Mutating an antibody Fv against an Id-2-related protein

The site chosen on DNA-binding protein inhibitor Id-2-related protein is a run of helices and loops rich in acidic side chains, with basic, amide and hydrophobic groups scattered among them. Covering such a surface strips water from charged groups, and a binder has to repay that cost with well-placed polar partners or close nonpolar packing. The binder here is an antibody Fv. All structures and outcomes are computed: a model builds each interface, and the effect on binding is estimated from it rather than measured.

Target sequence: MSLTPELVAELEVLALFPLDSSQEGLKIHQTAAPKHIAAAQRLFDKDLTDQPDGGYLTSLGRDAAQNVQTVLTILREQETA

Starting design: VH: QVQLQQPGAELVRPGASVKLSCKASGYTSNFLVINWFKQRPDQGLEWIGRIEAYSGEAHYNQKFKDKAILTVDRSSSTAYMQLSSLTSEDSAVYYCTRWVVPEETYSYVGYWGQGTSVTVSS VL: DVVMTQTPLSLPVSLGDQASISCRSSQTLLSSAGDNYLHWYLQKPGQSPKLLIYKASNRASGVPDRFSGSGSGTDFTLKISRVEAEDLGVYFCSQRLGFSQTFGGGTKLEIK

The predicted pose of the binder on its target:
Amino acid sequence: MSLTPELVAELEVLALFPLDSSQEGLKIHQTAAPKHIAAAQRLFDKDLTDQPDGGYLTSLGRDAAQNVQTVLTILREQETA
Amino acid sequence: QVQLQQPGAELVRPGASVKLSCKASGYTSNFLVINWFKQRPDQGLEWIGRIEAYSGEAHYNQKFKDKAILTVDRSSSTAYMQLSSLTSEDSAVYYCTRWVVPEETYSYVGYWGQGTSVTVSS
Amino acid sequence: DVVMTQTPLSLPVSLGDQASISCRSSQTLLSSAGDNYLHWYLQKPGQSPKLLIYKASNRASGVPDRFSGSGSGTDFTLKISRVEAEDLGVYFCSQRLGFSQTFGGGTKLEIK
Repeated sequence: MSLTPELVAELEVLALFPLDSSQEGLKIHQTAAPKHIAAAQRLFDKDLTDQPDGGYLTSLGRDAAQNVQTVLTILREQETA
Repeated sequence: QVQLQQPGAELVRPGASVKLSCKASGYTSNFLVINWFKQRPDQGLEWIGRIEAYSGEAHYNQKFKDKAILTVDRSSSTAYMQLSSLTSEDSAVYYCTRWVVPEETYSYVGYWGQGTSVTVSS
Repeated sequence: DVVMTQTPLSLPVSLGDQASISCRSSQTLLSSAGDNYLHWYLQKPGQSPKLLIYKASNRASGVPDRFSGSGSGTDFTLKISRVEAEDLGVYFCSQRLGFSQTFGGGTKLEIK
């Protein structure tokens, strides 16, 4: 399994979602990096979010975002240890 | 081969309920999001709602929130729609559908069941 | 809700003619990434709908190149350059700019 630039951008956007609040969403503004604007739309196309510019995570989207953020936390902690 | 299998017809009485099934087979059985549509002659297609098989979470068109209940049985890869308090306005063909956007192509691939014709007759 | 208005409701043609179907949405379907969330379907008699064009202008797999989609924002057009007998049926436009999906009323393409 290889990570394409498109997939990496999608993971980066998933990592931005607030998971501490069930009432918050995410909006990728038109001034964001083009790769993230496109990635946000691909997440919506994959049914991970409810709007092309972010919005709220679906249930599968929440699981994906949590897994991404958990993995990043683990990797970053190993780096500092 | 990927299939969304629906029964062909249901004949029901006014005031009754009916539970329509949509069985996914093949590679589409994992992580299903199933959308449901109603089609009456000369009325076109109406979106009823969607259900995520992963969680059982459903989202509904406001028009149908008191008419339809979406459920899913992950172990059998089968989605269900229960229609209640049936009237002649509920006589229609009901489709289940699934969308995929394969990573390699980024093109939509839409799978549609054959539809279930529900007839509500007195 | 996004209202989809489709014209004409009936389009009688002779085989070999060009056909043109219009679809208008009550709000823009253009995303920040520059894609239009407008799709076209063909429903042949006795069959379920089949995706023809996605995101306004992209042909689905296996769709002949005589089908083309165009437009942006709120106004969209489906063209068939040379109608064949297999093209007869009802055409729908739809939007999916969120979970909610709405359809145009349909255009019946039929032999005159």

Binder residues carry H: or L: for the heavy or light chain, and target residues have no prefix. Numbering is sequential along each chain. Each trial mutates the working design, the best so far, and is judged against it.

Trial 1. H:S55N with L:R96Y is predicted to destabilize the complex severely. In the starting design, H:S55 of CDR-H2 hydrogen-bonds to S59, and L:R96 of CDR-L3 forms a salt bridge with D47. The variant cannot be placed reliably on the target, so its contacts are unknown. Removing the positive partner of a carboxylate is a plausible cause, though the longer asparagine may also fit poorly.

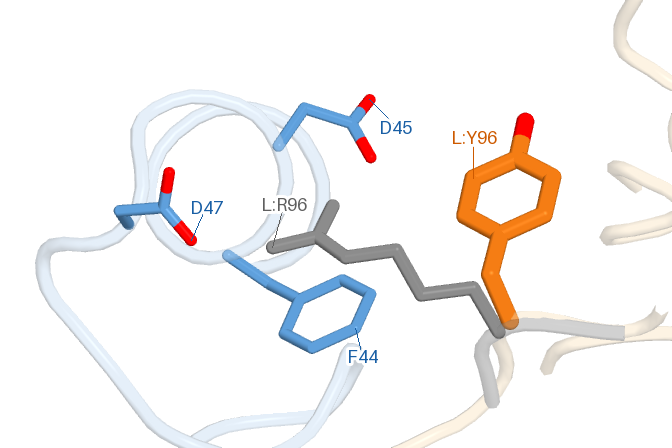
L:R96Y, overlaid on the earlier pose near F44, D45 and D47, with the old side chain gray, the new one orange and the target's residues blue. These views use one predicted model apiece and draw its polar contacts as dashes; some don't hold up in repeat predictions, and the text doesn't count them.

Trial 2. H:E57N with L:A33S is far less likely to bind, by the model. H:E57 of CDR-H2 pairs with R62, and L:A33 of CDR-L1 rests against Q41. The mutations remove a charge from one contact and add a hydroxyl to the other. With no dependable pose for the variant, the damage cannot be traced to either.

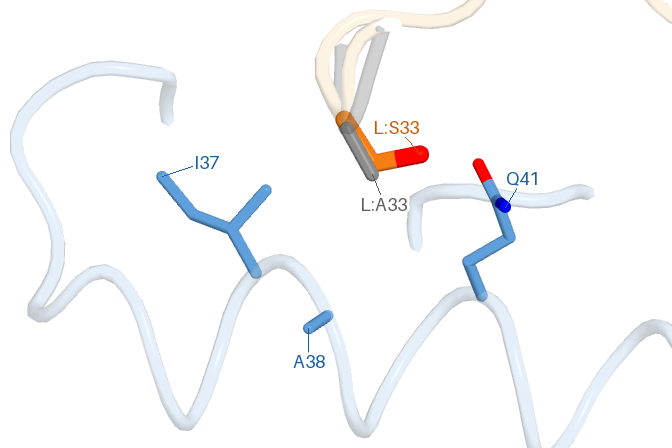
L:A33S, overlaid on the earlier pose beside I37, A38 and Q41.

Trial 3. H:Y54K with L:L97Y is predicted to be harmless but brings no gain. H:Y54 of CDR-H2 lies against L60 and D63 and hydrogen-bonds to the latter, whereas lysine offers only a salt bridge to D63. In CDR-L3, L:L97 grazes F44 and P52, while tyrosine settles onto P52. The mutations may each be neutral or may offset one another, and the starting design remains the working design.

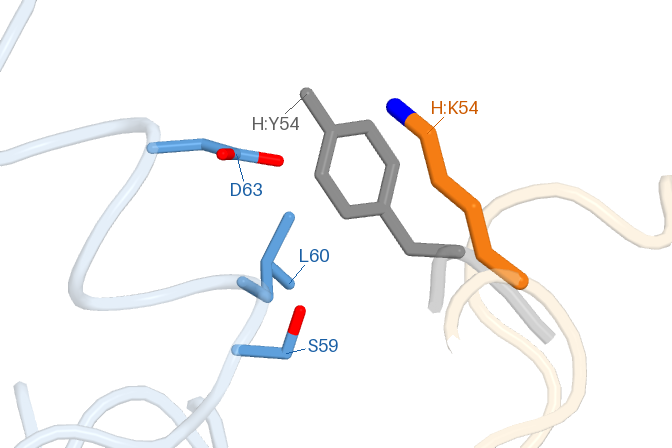
H:Y54K with S59, L60 and D63.

Trial 4. H:Y108R with L:F99T underperforms badly in silico. H:Y108 of CDR-H3 hydrogen-bonds to D45, and L:F99 of CDR-L3 covers D50 and T58. Arginine could in principle pair with D45, but no trustworthy pose emerges. Either it does not fit, or it cannot make up for replacing a broad ring with a small threonine.

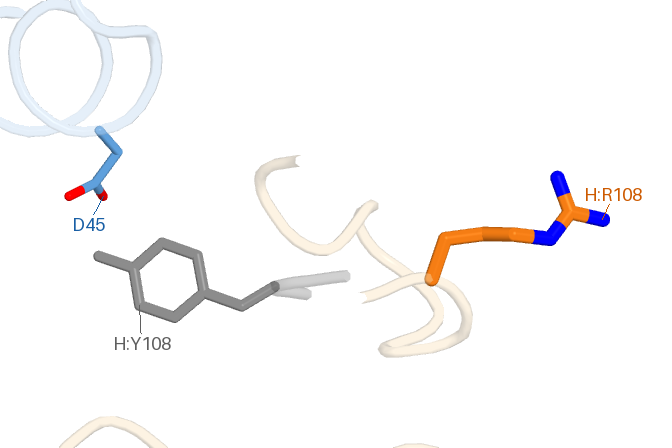
H:Y108R, overlaid on the earlier pose next to D45.

Trial 5. H:L32Y with L:L97M is predicted to be helpful, and both enter the working design. Position H:32 in CDR-H1 has no lasting contact with the target as either residue. L:M97 packs against P52, which leucine only brushes, perhaps because an unbranched, flexible chain reaches the proline ring more easily. That is the visible change, although an indirect effect of H:Y32 remains possible.

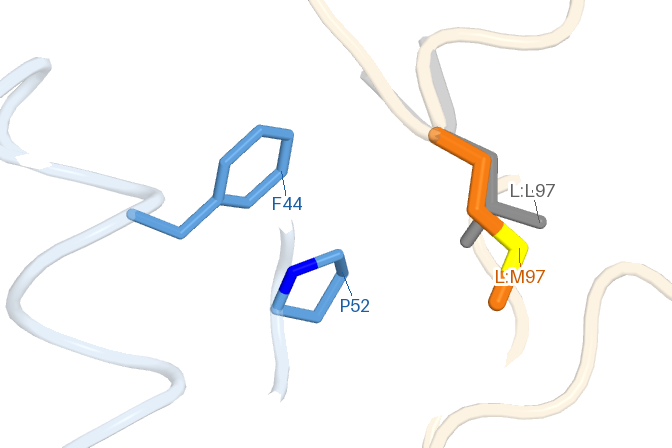
L:L97M with F44 and P52.

Trial 6. L:S32L alone outperforms the working design in silico and is carried forward. The serine in CDR-L1 scarcely reaches Q30, I37 and D53, whereas leucine lies against Q30 and I37. Elsewhere, H:Y54 gains contact with S59 and H:Y108 loses its hydrogen bond to D45. The gain belongs to this one mutation and probably comes from filling an underused space with nonpolar surface.

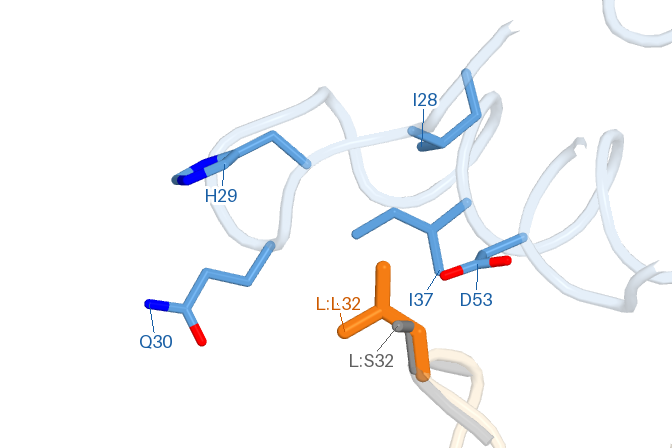
L:S32L among I28, H29, Q30, I37 and D53.

Trial 7. H:T105S with H:Y108L, both in CDR-H3, is predicted to stabilize the complex, and the pair is kept. Neither residue at H:105 holds a contact with the target. H:Y108 by now has none either, while leucine packs against D45. L:L32 also gains D53, and the salt bridge from H:R50 to D47 drops out. A compact side chain that meets the target may be worth more than an idle ring, but the two mutations are not tested separately.

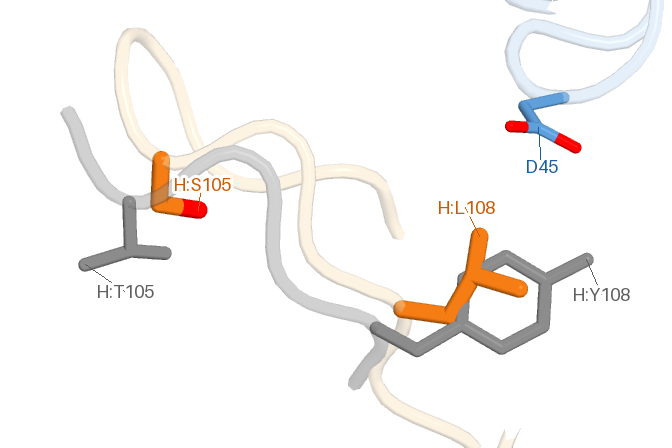
H:Y108L and H:T105S, shown with D45.

Trial 8. L:K55I with L:M97L is predicted to be harmful. L:K55 of CDR-L2 forms a salt bridge with D45, and isoleucine loses touch with the target. Returning L:97 to leucine reduces the packing on P52 to a graze. The H:R50 bridge returns and L:L32 adds contact with I28 and I37, evidently too little to compensate. Both mutations weaken a contact, so either could be responsible.

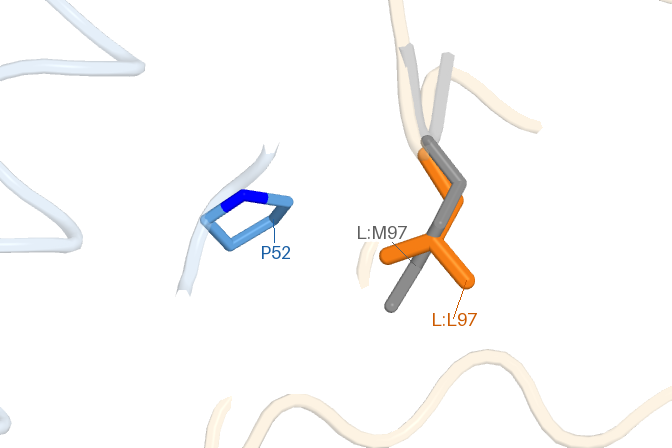
L:M97L beside P52.

Trial 9. By the model, H:Y106W with L:F99S is less likely to bind. H:Y106 of CDR-H3 spans E6 and R42, but tryptophan, despite its size, retains only R42. Serine at L:99 leaves T58 and hardly meets D50. Less of the target is covered at both positions, which probably explains the decline.

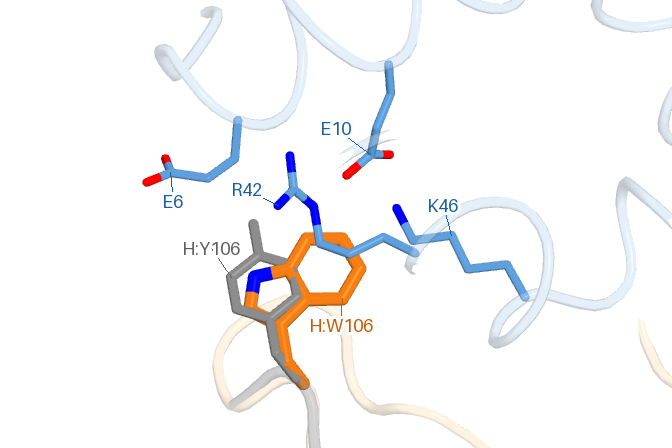
H:Y106W with E6, E10, R42 and K46.

Trial 10. H:L108G with L:G98L underperforms by a wide margin in silico. Glycine at H:108 gives up the packing on D45. In CDR-L3, L:G98 skims F44 and D50, and leucine merely skims F44. L:F99 gains F44 and the H:R50 bridge reappears, so the contacts alone hardly explain so large a loss. Adding a glycine to one loop and removing one from another may disturb their backbone shapes.

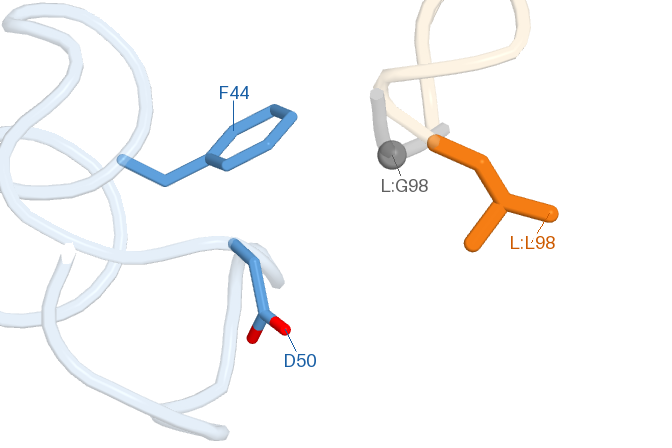
L:G98L near F44 and D50.

Trial 11. L:F99L alone is predicted to destabilize the complex. Leucine keeps the contact with D50 but not with T58. The hydrogen bond from H:S55 to S59 also disappears, while the H:R50 bridge returns. Hydrophobic character therefore seems insufficient here without the reach of the phenyl ring, a reading consistent with the threonine and serine variants of trials 4 and 9.

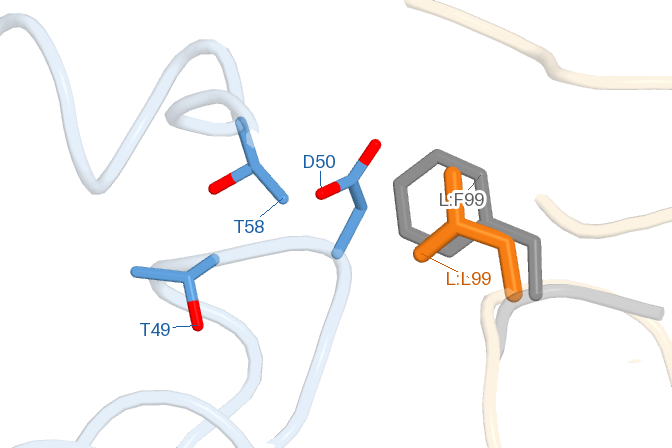
L:F99L with T49, D50 and T58.

Trial 12. L:D35N with L:G98Q is predicted to be very harmful. In CDR-L1, asparagine preserves both the packing and the hydrogen bond that L:D35 makes with Q41. Glutamine at L:98 stays as marginal to F44 and D50 as glycine. The one loss, the bond from H:S55 to S59, does little to explain the outcome. As in trial 10, the loop may need its glycine, though the lost charge at L:35 could also matter.

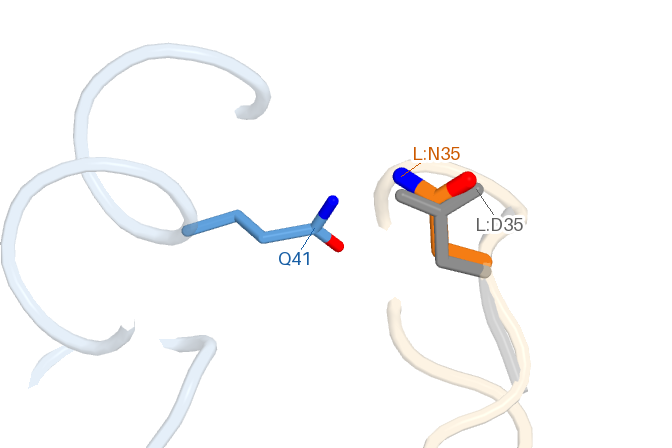
L:D35N next to Q41.

Trial 13. H:G110H with L:Y37N is more likely to bind, by the model, and becomes the working design. Position H:110 in CDR-H3 stays out of steady contact. L:Y37 of CDR-L1 packs against Q41, F44, D45 and P52 and hydrogen-bonds to D45, whereas asparagine simply hydrogen-bonds to Q41. L:D35 loses its own bond to Q41 and now lies near the like-charged D45. These contacts do not account for a gain, which might instead reflect relieved crowding or a reshaped CDR-H3.

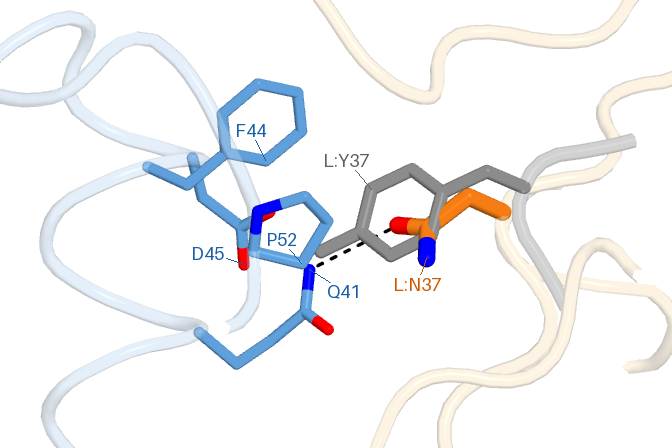
L:Y37N with Q41, F44, D45 and P52.

Trial 14. H:L108Y with L:N37D is predicted to destabilize the complex sharply. The restored tyrosine both packs on D45 and hydrogen-bonds to it. Aspartate at L:37, however, trades the bond to Q41 for a position close to D45. H:V101 also loses contact with K46, and L:L32 loses a backbone hydrogen bond to D53. Repulsion among L:D37, L:D35 and D45 is the likeliest explanation, although the bulkier tyrosine may contribute.

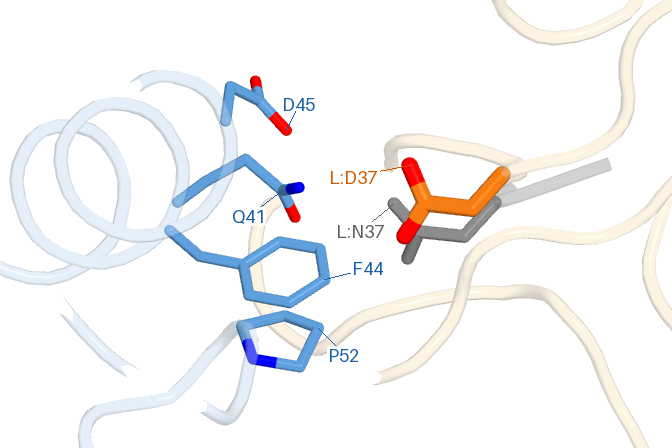
L:N37D with Q41, F44, D45 and P52.

Trial 15. L:L32I with L:A33V falls far short of the working design in silico. L:L32 packs on Q30 and D53 and has the backbone hydrogen bond to D53. Isoleucine shifts to I28, I37 and D53, without that bond. Valine adds A38 to the alanine's contacts with I37 and Q41, while H:E57 gains a hydrogen bond to S59 and H:Y106 reaches K46. The added contacts do not rescue the variant, possibly because adjacent β-branched residues strain CDR-L1.

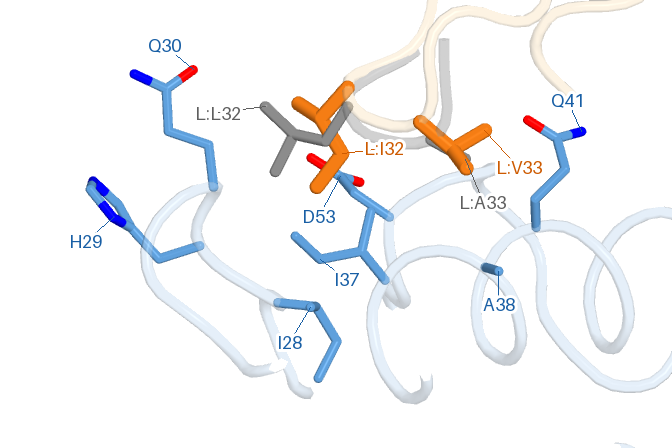
L:L32I and L:A33V among I28, H29, Q30, I37, A38, Q41 and D53.

The best design overall is that of trial 13, carrying H:L32Y, H:T105S, H:Y108L, H:G110H, L:S32L, L:Y37N and L:L97M. It greatly outperforms the start in silico, and its interface is modelled with confidence.

Final design: VH: QVQLQQPGAELVRPGASVKLSCKASGYTSNFYVINWFKQRPDQGLEWIGRIEAYSGEAHYNQKFKDKAILTVDRSSSTAYMQLSSLTSEDSAVYYCTRWVVPEESYSLVHYWGQGTSVTVSS VL: DVVMTQTPLSLPVSLGDQASISCRSSQTLLSLAGDNNLHWYLQKPGQSPKLLIYKASNRASGVPDRFSGSGSGTDFTLKISRVEAEDLGVYFCSQRMGFSQTFGGGTKLEIK

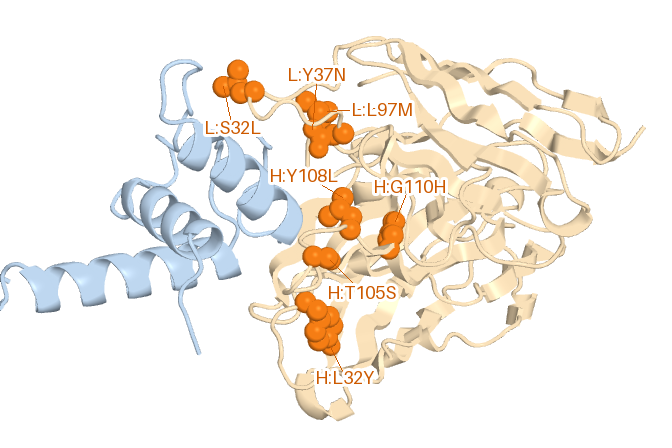
The final complex, with the target pale blue, the binder pale orange and the side chains that differ from the start as orange spheres.

Against this target, the predictions favor positive partners for the central carboxylates: L:K55 for D45, and L:R96 and, less consistently, H:R50 for D47. Around them they favor fitted packing, with L:L32 at Q30 and D53, L:F99 across D50 and T58, L:M97 on P52, H:L108 on D45 and H:Y106 across E6 and R42. Only the preferences at L:32 and L:99 rest on single mutations. Neutral hydrogen-bonding groups, L:S31 and L:N37, serve Q41. H:E52 and H:S55 hydrogen-bond to S59, while the rings of H:F31 and H:Y54 cover L60.

The predictions argue against further negative charge near D45, a smaller side chain at L:99, replacement of L:G98 and paired β-branched residues at L:32 and L:33. They favor side chains that suit the local shape and charge over those that simply touch more of the target.